Designing a Minibinder for a Sulfurtransferase

The target is a sulfurtransferase from Pseudomonadota.

Target sequence: MSEKKLMDFVAEARKNVKEIAPADLAEKMENGEDWLVVDVREPYEFEKMHAPNSILVPRGLLEGAADPNTPHRIDALVNAREKPVAVMCATGGRAAMSVQRLQDMGFTNVVNIAGGIKSWEGEDLPVESGAYTGPLP

Starting binder sequence: MLSISGLSPEEKKEFYKKYMKLRRYFREVLSEAQENGENSPETLKEILKRLKEFIAKVADTELLRKYGRRALAKMFERYFPDQSELLKEVFV

In silico complex, binder last:
Amino acid sequence: MSEKKLMDFVAEARKNVKEIAPADLAEKMENGEDWLVVDVREPYEFEKMHAPNSILVPRGLLEGAADPNTPHRIDALVNAREKPVAVMCATGGRAAMSVQRLQDMGFTNVVNIAGGIKSWEGEDLPVESGAYTGPLP
Amino acid sequence: MLSISGLSPEEKKEFYKKYMKLRRYFREVLSEAQENGENSPETLKEILKRLKEFIAKVADTELLRKYGRRALAKMFERYFPDQSELLKEVFV
Repeated sequence: MSEKKLMDFVAEARKNVKEIAPADLAEKMENGEDWLVVDVREPYEFEKMHAPNSILVPRGLLEGAADPNTPHRIDALVNAREKPVAVMCATGGRAAMSVQRLQDMGFTNVVNIAGGIKSWEGEDLPVESGAYTGPLP
Repeated sequence: MLSISGLSPEEKKEFYKKYMKLRRYFREVLSEAQENGENSPETLKEILKRLKEFIAKVADTELLRKYGRRALAKMFERYFPDQSELLKEVFV
């Protein structure tokens, strides 16, 4: 069996990306560090529950959103190449793959939020609900 | 689910600031107690009372008090897992 399964992709991505625990990220932002939090889940997942002050860029649209030379660009993301960027998903798998893709695109300080929104909520960090109202790709 | 969605943008900013202050203090006090080998129920109850008082000092809304109490309970169980019954005695 040489065919890859979902967890093979996740495992490969996690080898090559840095992670940050949700509580550590929350502390850094409180201490004044200018983090961009990118949620790569789908709109319906974001609407049910998300971290405060995060932007929504679904994984399937990430490359177009991050490329300064496309009509789908999201300025906050394009301009974050040298900023600390933390990527959120449900449990960390999609985010790990997204971090790897952003690294390939020139992002120099991008990390995976370990355990995703599930761990964020499990650490009793604040959450919000409701549809994303910011720019979409 | 406890949520801050009902807060205004200004209220969310203050909530986040105060909540992280609570979590930071809980971690400092509990980790120091663990490193010092504290395992006396009397001492741990006094520590919990101290932290409960800190919630009252910092938290200006019922939502923040709820978040604070839940975070304290979970952190205490993490640092002192075999003494979780003390939470019932302090948070009557």

All structures and binding effects here are computed rather than measured, and they may be mistaken.

Step 1. Problem: What happens when the binder has phenylalanine in place of Tyr19 and isoleucine in place of Tyr67? Solution: The variant is expected to be a much weaker binder, and it cannot be placed reliably on the target. Both original tyrosines lie against target Pro126, and Tyr19, in helix 1, also hydrogen bonds to the backbone of target Asp124. Phenylalanine lacks the hydroxyl for that bond, which may matter.

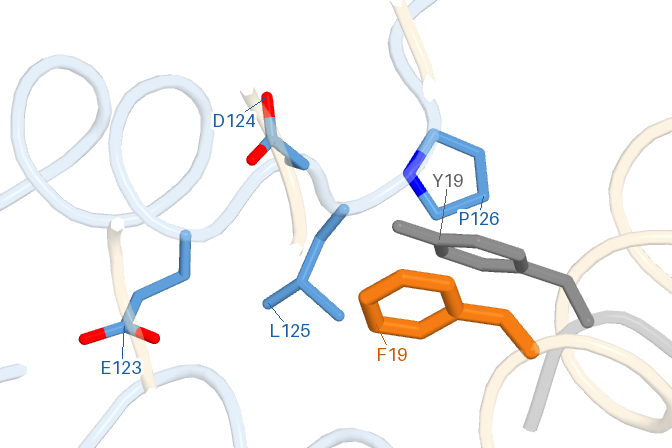
Phenylalanine (orange) in place of binder Tyr19 (gray), laid onto the earlier pose, near target Asp124 and Pro126 (blue). Only one of the repeated predictions is pictured each time, with dashes for its possible hydrogen bonds; only those that persist from model to model count as bonds in the text.

Step 2. Problem: How does the binder fare with isoleucine in place of Tyr67 and lysine in place of Arg70, both in helix 3? Solution: It is inferior by the score, with an uncertain binding position. Tyr67 offers target Pro126 a flat ring, and Arg70 forms a salt bridge with target Asp124. Lysine keeps the charge but lacks arginine's broad hydrogen-bonding tip, so either mutation could be responsible.

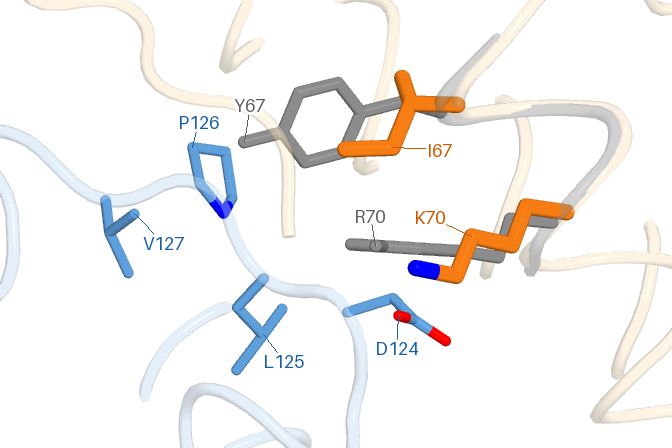
Isoleucine in place of binder Tyr67 and lysine in place of Arg70, near target Asp124 and Pro126.

Step 3. Problem: What follows from threonine in place of both Met20 and Arg27 in the binder's helix 1? Solution: The pair is predicted to be very harmful, and no dependable complex emerges. Met20 rests on target Ala26 and Glu30, while Arg27 pairs with target Glu27. Short, uncharged threonine probably can do neither job.

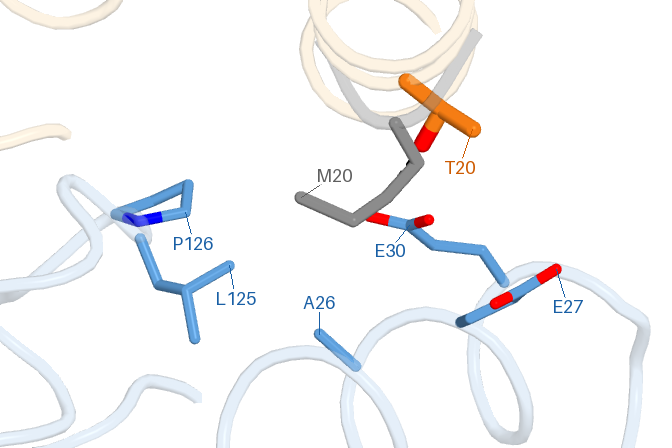
Threonine in place of binder Met20, near target Ala26, Glu27 and Glu30.

Step 4. Problem: What is the effect of tyrosine in place of binder Ser3 and glutamate in place of binder Tyr19? Solution: This is computed to be highly unfavorable, leaving the binder's position unresolved. Ser3, in the N-terminal loop, hydrogen bonds to the backbone of target Val127. Tyrosine is far bulkier, and Glu19 would trade a ring for a negative charge beside target Asp124. Both are plausible costs.

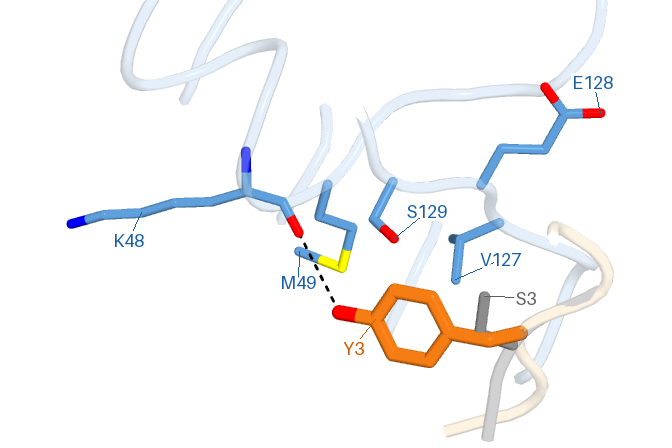
Tyrosine in place of binder Ser3, near target Val127, Glu128 and Ser129.

Step 5. Problem: How does the binder respond to glycine in place of Met1 and phenylalanine in place of Tyr19? Solution: Much weaker binding is expected, and the docking is unreliable. Glycine removes the side chain that touches target Met49 and Val127. Phe19 also appears in step 1 with a similar result, which casts suspicion on the missing hydroxyl without proving the case.

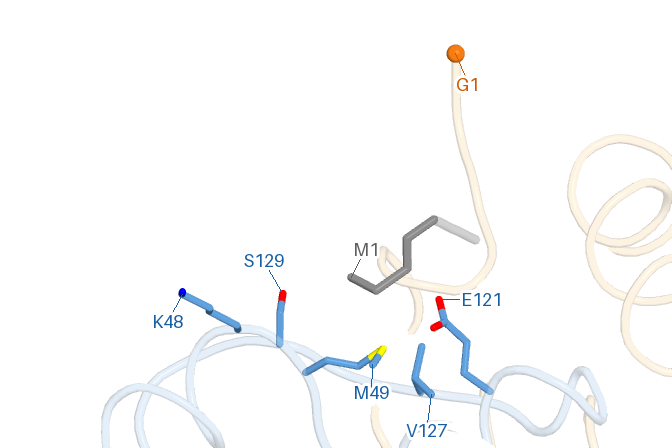
Glycine in place of binder Met1, laid onto the earlier pose, near target Met49 and Val127.

Step 6. Problem: What comes of phenylalanine in place of binder Ile4 and threonine in place of binder Arg70? Solution: By the score the variant is far inferior, and its placement is doubtful. Ile4 nestles against target Pro52, Pro126 and Glu128, where a rigid ring may fit poorly. Threonine also cannot make Arg70's salt bridge with target Asp124.

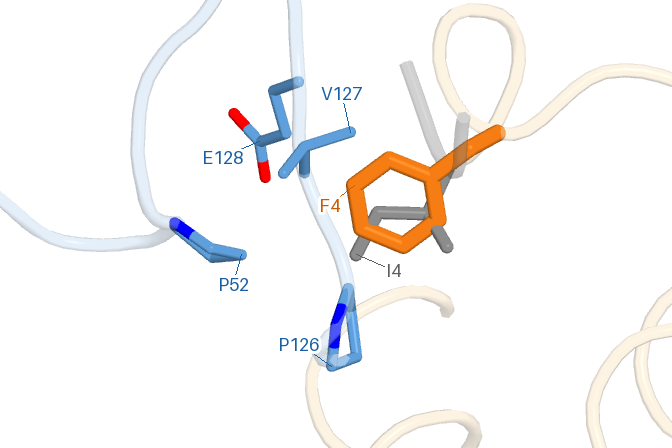
Phenylalanine in place of binder Ile4, laid onto the earlier pose, near target Pro52, Pro126 and Glu128.

Step 7. Problem: What do glutamate in place of Lys12 and aspartate in place of Tyr16 do in the binder's helix 1? Solution: They are predicted to be very harmful and yield no trustworthy pose. Lys12 pairs with target Glu128, and Tyr16 covers target Ala26, Glu30 and Pro126. Both new acids would face target acids, so repulsion probably adds to the loss of the ring. The starting design remains the best design so far.

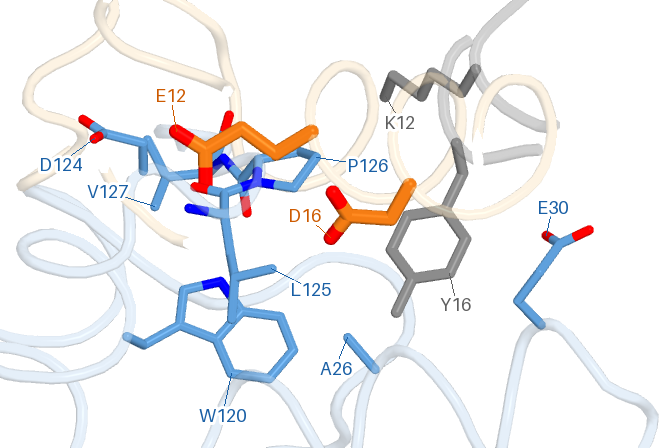
Aspartate in place of binder Tyr16 and glutamate in place of Lys12, laid onto the earlier pose, near target Ala26, Glu30 and Pro126.

Step 8. Problem: How does the binder do with tyrosine in place of Met1, arginine in place of Lys12, phenylalanine in place of Arg23 and lysine in place of Arg78? Solution: The set is computed to be strongly unfavorable, with no settled binding mode. Positions 12 and 78 stay positive, but Phe23 cannot reproduce Arg23's salt bridge and backbone hydrogen bond to target Glu123. That is one likely cost, and the ring at position 1 could be another.

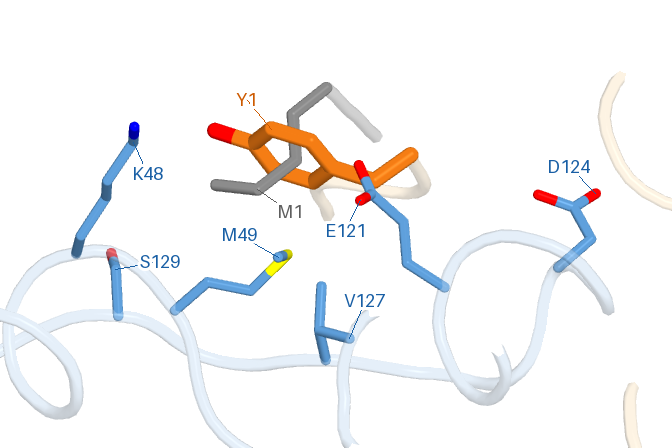
Tyrosine in place of binder Met1, near target Met49, Glu121 and Val127.

Step 9. Problem: What results from tryptophan in place of binder Tyr16 and glutamate in place of binder Pro41? Solution: The variant is expected to be a much stronger binder and becomes the best design so far. Trp16 gives up a hydrogen bond to the backbone of target Ala26, but still covers target Ala26, Glu30 and Pro126 and now reaches Pro52 and Trp120. Filling this largely nonpolar patch probably explains the gain, although Glu41, away from the target in helix 2, may contribute. Binder Arg78 loses its salt bridge with target Glu123.

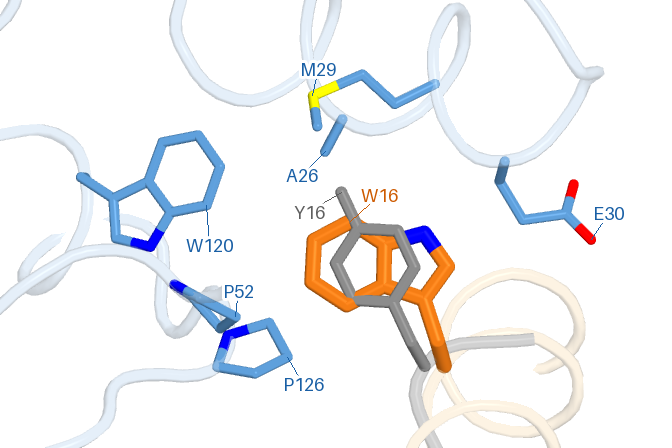
Tryptophan in place of binder Tyr16, near target Ala26, Glu30, Pro52, Trp120 and Pro126.

Step 10. Problem: What if the binder takes glycine in place of Ser3, threonine in place of Ser5, phenylalanine in place of Met20 and asparagine in place of Arg70? Solution: The result is far inferior by the score. Phe20 adds contact with target Leu125, but positions 3 and 5 let go of target Val127 and Ser129, and Asn70 only grazes target Asp124. Binder Met1 also detaches, and Trp16 leaves target Ala26. The loosened loop and lost salt bridge seem to outweigh the added packing.

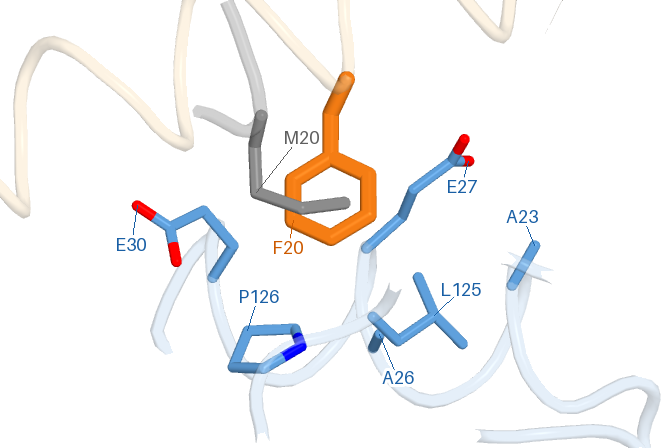
Phenylalanine in place of binder Met20, near target Ala26, Glu27, Glu30 and Leu125.

Step 11. Problem: What happens to the binder with leucine in place of Ile4, serine in place of Trp16, glutamate in place of Lys17 and lysine in place of Arg23? Solution: The combination is predicted to be very harmful. Ser16 leaves the tryptophan's patch nearly bare, Leu4 loses target Pro52 and Glu128, and Lys23 loses target Leu125. Glu17 hydrogen bonds to target Glu30 but brings like charges together. Binder Phe15 and Tyr67 also leave target Pro126, and new contacts from binder Leu2 apparently cannot compensate.

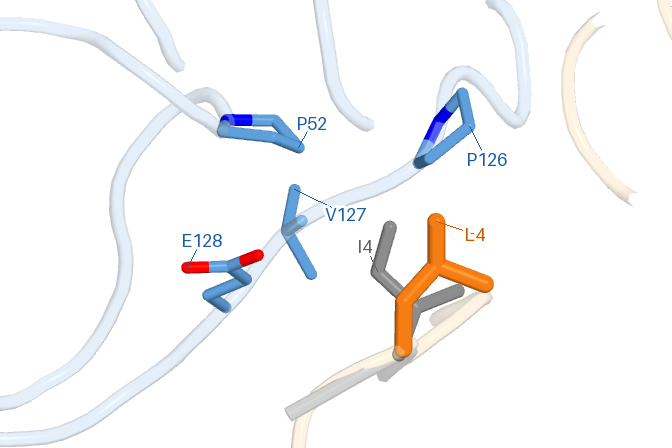
Leucine in place of binder Ile4, near target Pro52, Pro126 and Glu128.

Step 12. Problem: What do isoleucine in place of Met1 and valine in place of Leu2 do at the binder's N-terminus? Solution: They are computed to be unfavorable. Ile1 merely brushes target Met49 and Val127, perhaps lacking methionine's reach, while position 2 stays marginal. The variant falls behind even though binder Tyr67 gains contact with target Asp124 and Arg78 regains its salt bridge.

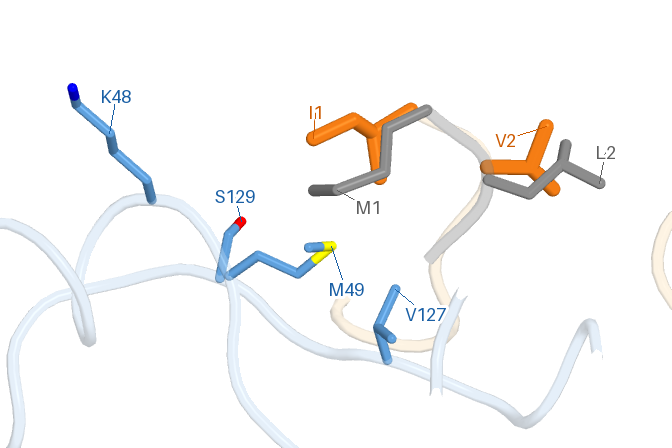
Isoleucine in place of binder Met1 and valine in place of Leu2, near target Met49 and Val127.

Step 13. Problem: How does the binder fare with valine in place of Met1, tyrosine in place of Trp16, asparagine in place of Tyr19 and lysine in place of Arg24? Solution: A much weaker binder is expected, with no credible docked position. The mutations shrink the side chains facing target Met49 and Pro126 and alter the partner of target Glu27 and Glu30. Lost packing is a reasonable guess, but no single mutation can be blamed.

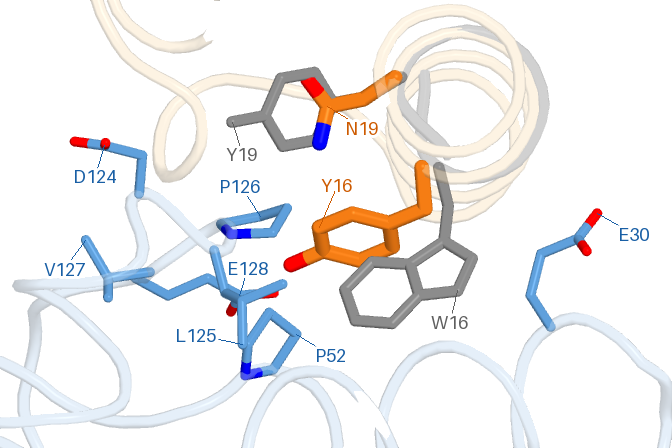
Tyrosine in place of binder Trp16 and asparagine in place of Tyr19, laid onto the earlier pose, near target Pro52, Asp124 and Pro126.

Step 14. Problem: What follows in the binder from aspartate in place of Ser5, aspartate in place of Asn39, glutamine in place of Ala71 and isoleucine in place of Tyr79? Solution: The set is predicted to be helpful, and all four mutations carry forward. Asp5 keeps the hydrogen bond to the backbone of target Ser129, adds one to its side chain, and lies against it and Glu128. Gln71 reaches farther than alanine, hydrogen bonding to target Asp124 and the backbone of Glu123. These polar contacts may share the credit, since Asp39 and Ile79 have no lasting contact with the target.

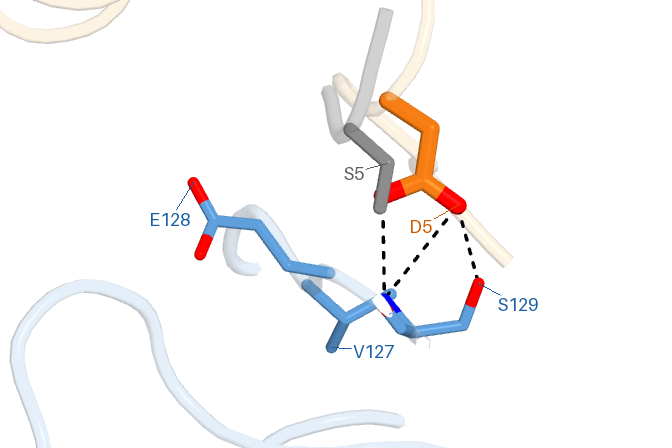
Aspartate in place of binder Ser5, near target Glu128 and Ser129.

Step 15. Problem: What is the effect of lysine in place of both binder Leu30 and binder Glu38? Solution: The variant is inferior by the score. Neither position touches the target steadily, before or after. However, binder Asp5 loses its packing against target Ser129, and Lys74 loses its hydrogen bond to the backbone of target Gly122, suggesting an indirect shift in the binder.

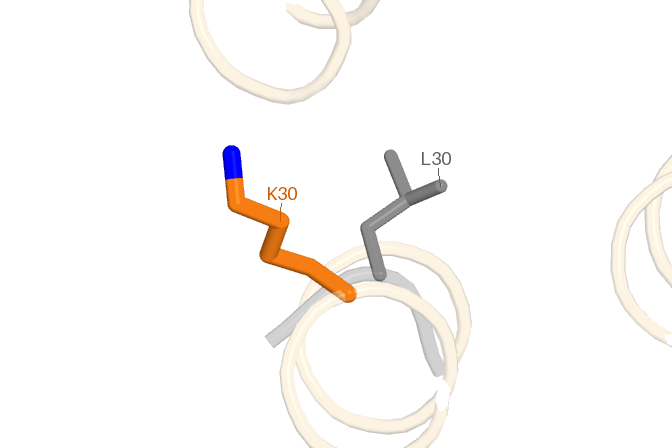
Lysine in place of binder Leu30, with the earlier binder laid onto the new pose and no target residue nearby.

Step 16. Problem: What comes of methionine in place of Phe26, in the binder's helix 1, and proline in place of Glu62, in its helix 3? Solution: The pair is computed to be favorable and gives the best design so far. Neither position contacts the target steadily, and binder Arg24 even loses a salt bridge with target Glu27. The contacts do not explain this gain, which may arise within the binder's fold.

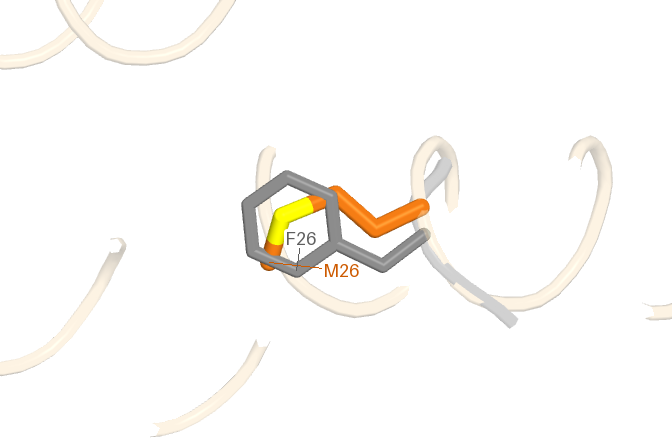
Methionine in place of binder Phe26, with no target residue nearby.

Step 17. Problem: How does the binder respond to leucine in place of Tyr19, isoleucine in place of Arg23, and histidine in place of both Arg27 and Gln71? Solution: Binding is expected to be far weaker, and the pose becomes uncertain. Leu19 and Ile23 cannot make their predecessors' hydrogen bonds to target Asp124 and Glu123. Mostly neutral histidine is probably a poor partner for target Glu27, and may not reproduce Gln71's bonds.

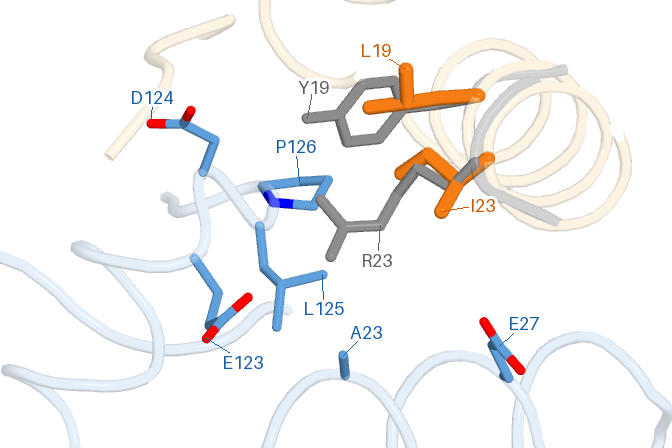
Leucine in place of binder Tyr19 and isoleucine in place of Arg23, laid onto the earlier pose, near target Glu123, Asp124 and Pro126.

Step 18. Problem: What do lysine in place of binder Glu28 and glutamine in place of binder Arg70 do? Solution: They are predicted to be harmful. Gln70 hydrogen bonds to target Asp124 but gives up arginine's salt bridge and packing. Position 28 stays clear of the target, so the change at 70 is the likelier cause.

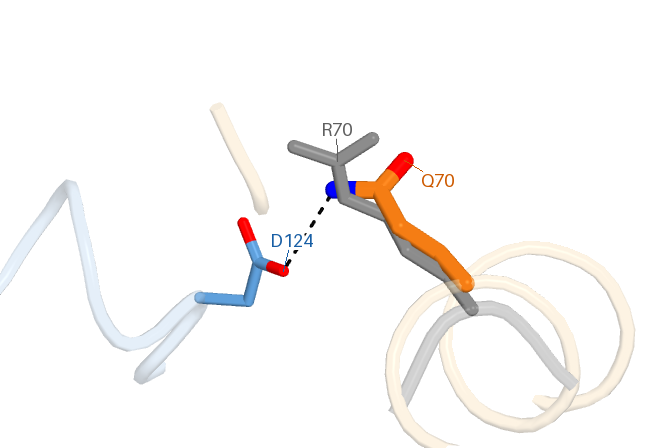
Glutamine in place of binder Arg70, near target Asp124.

Step 19. Problem: What results from methionine in place of binder Ile4 and alanine in place of binder Leu22? Solution: The pair is predicted to be harmless but brings no clear gain, and is not kept. Flexible Met4 preserves the backbone bond to target Val127 and adds contact with target Pro52, while position 22 stays off the interface. Binder Met20 and Gln71 gain packing as Leu2 loses some, perhaps balancing out.

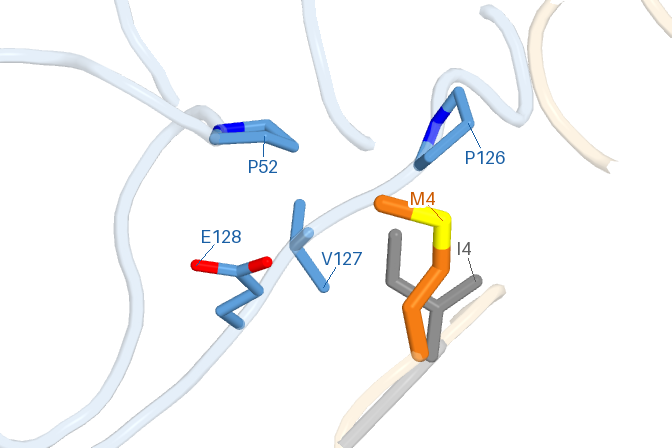
Methionine in place of binder Ile4, near target Pro52, Pro126 and Glu128.

The best design overall comes from step 16 and carries the mutations of steps 9, 14 and 16. It is expected to be a much stronger binder than the starting design, and its interface is modelled with confidence.

Final binder sequence: MLSIDGLSPEEKKEFWKKYMKLRRYMREVLSEAQENGEDSEETLKEILKRLKEFIAKVADTPLLRKYGRRQLAKMFERIFPDQSELLKEVFV

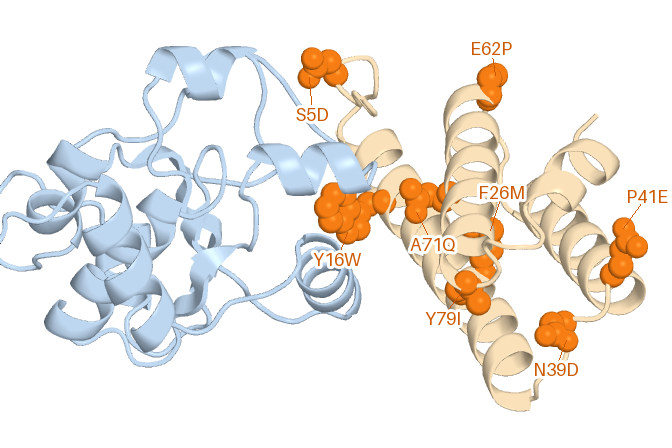
The final complex, with the target in pale blue, the binder in pale orange and side chains that differ from the start as orange spheres.

What does this target want from a binder? The predictions favor nonpolar cover around target Pro126: tryptophan at binder position 16, reaching target Pro52 and Trp120, supported by Phe15 and by Met20 against target Ala26. They favor tyrosine at 19, whose ring packs while its hydroxyl bonds to the target backbone. In the binder's N-terminal loop, they favor Met1, isoleucine or methionine at 4, backbone pairing with target Val127, and Asp5 beside target Ser129.

Around that core, the predictions favor positive binder side chains facing the target's acids: Lys12 for Glu128, Arg23 for Glu123, Arg27 for Glu27, and Arg70 and Lys74 for Asp124. Binder Tyr67 and Gln71 add packing and hydrogen bonds at target Asp124. The predictions disfavor small residues at binder position 16, replacing Tyr19 or Arg70, and acids at 12, 16, 17 or 19. Because every step combines mutations, each of these preferences is an inference.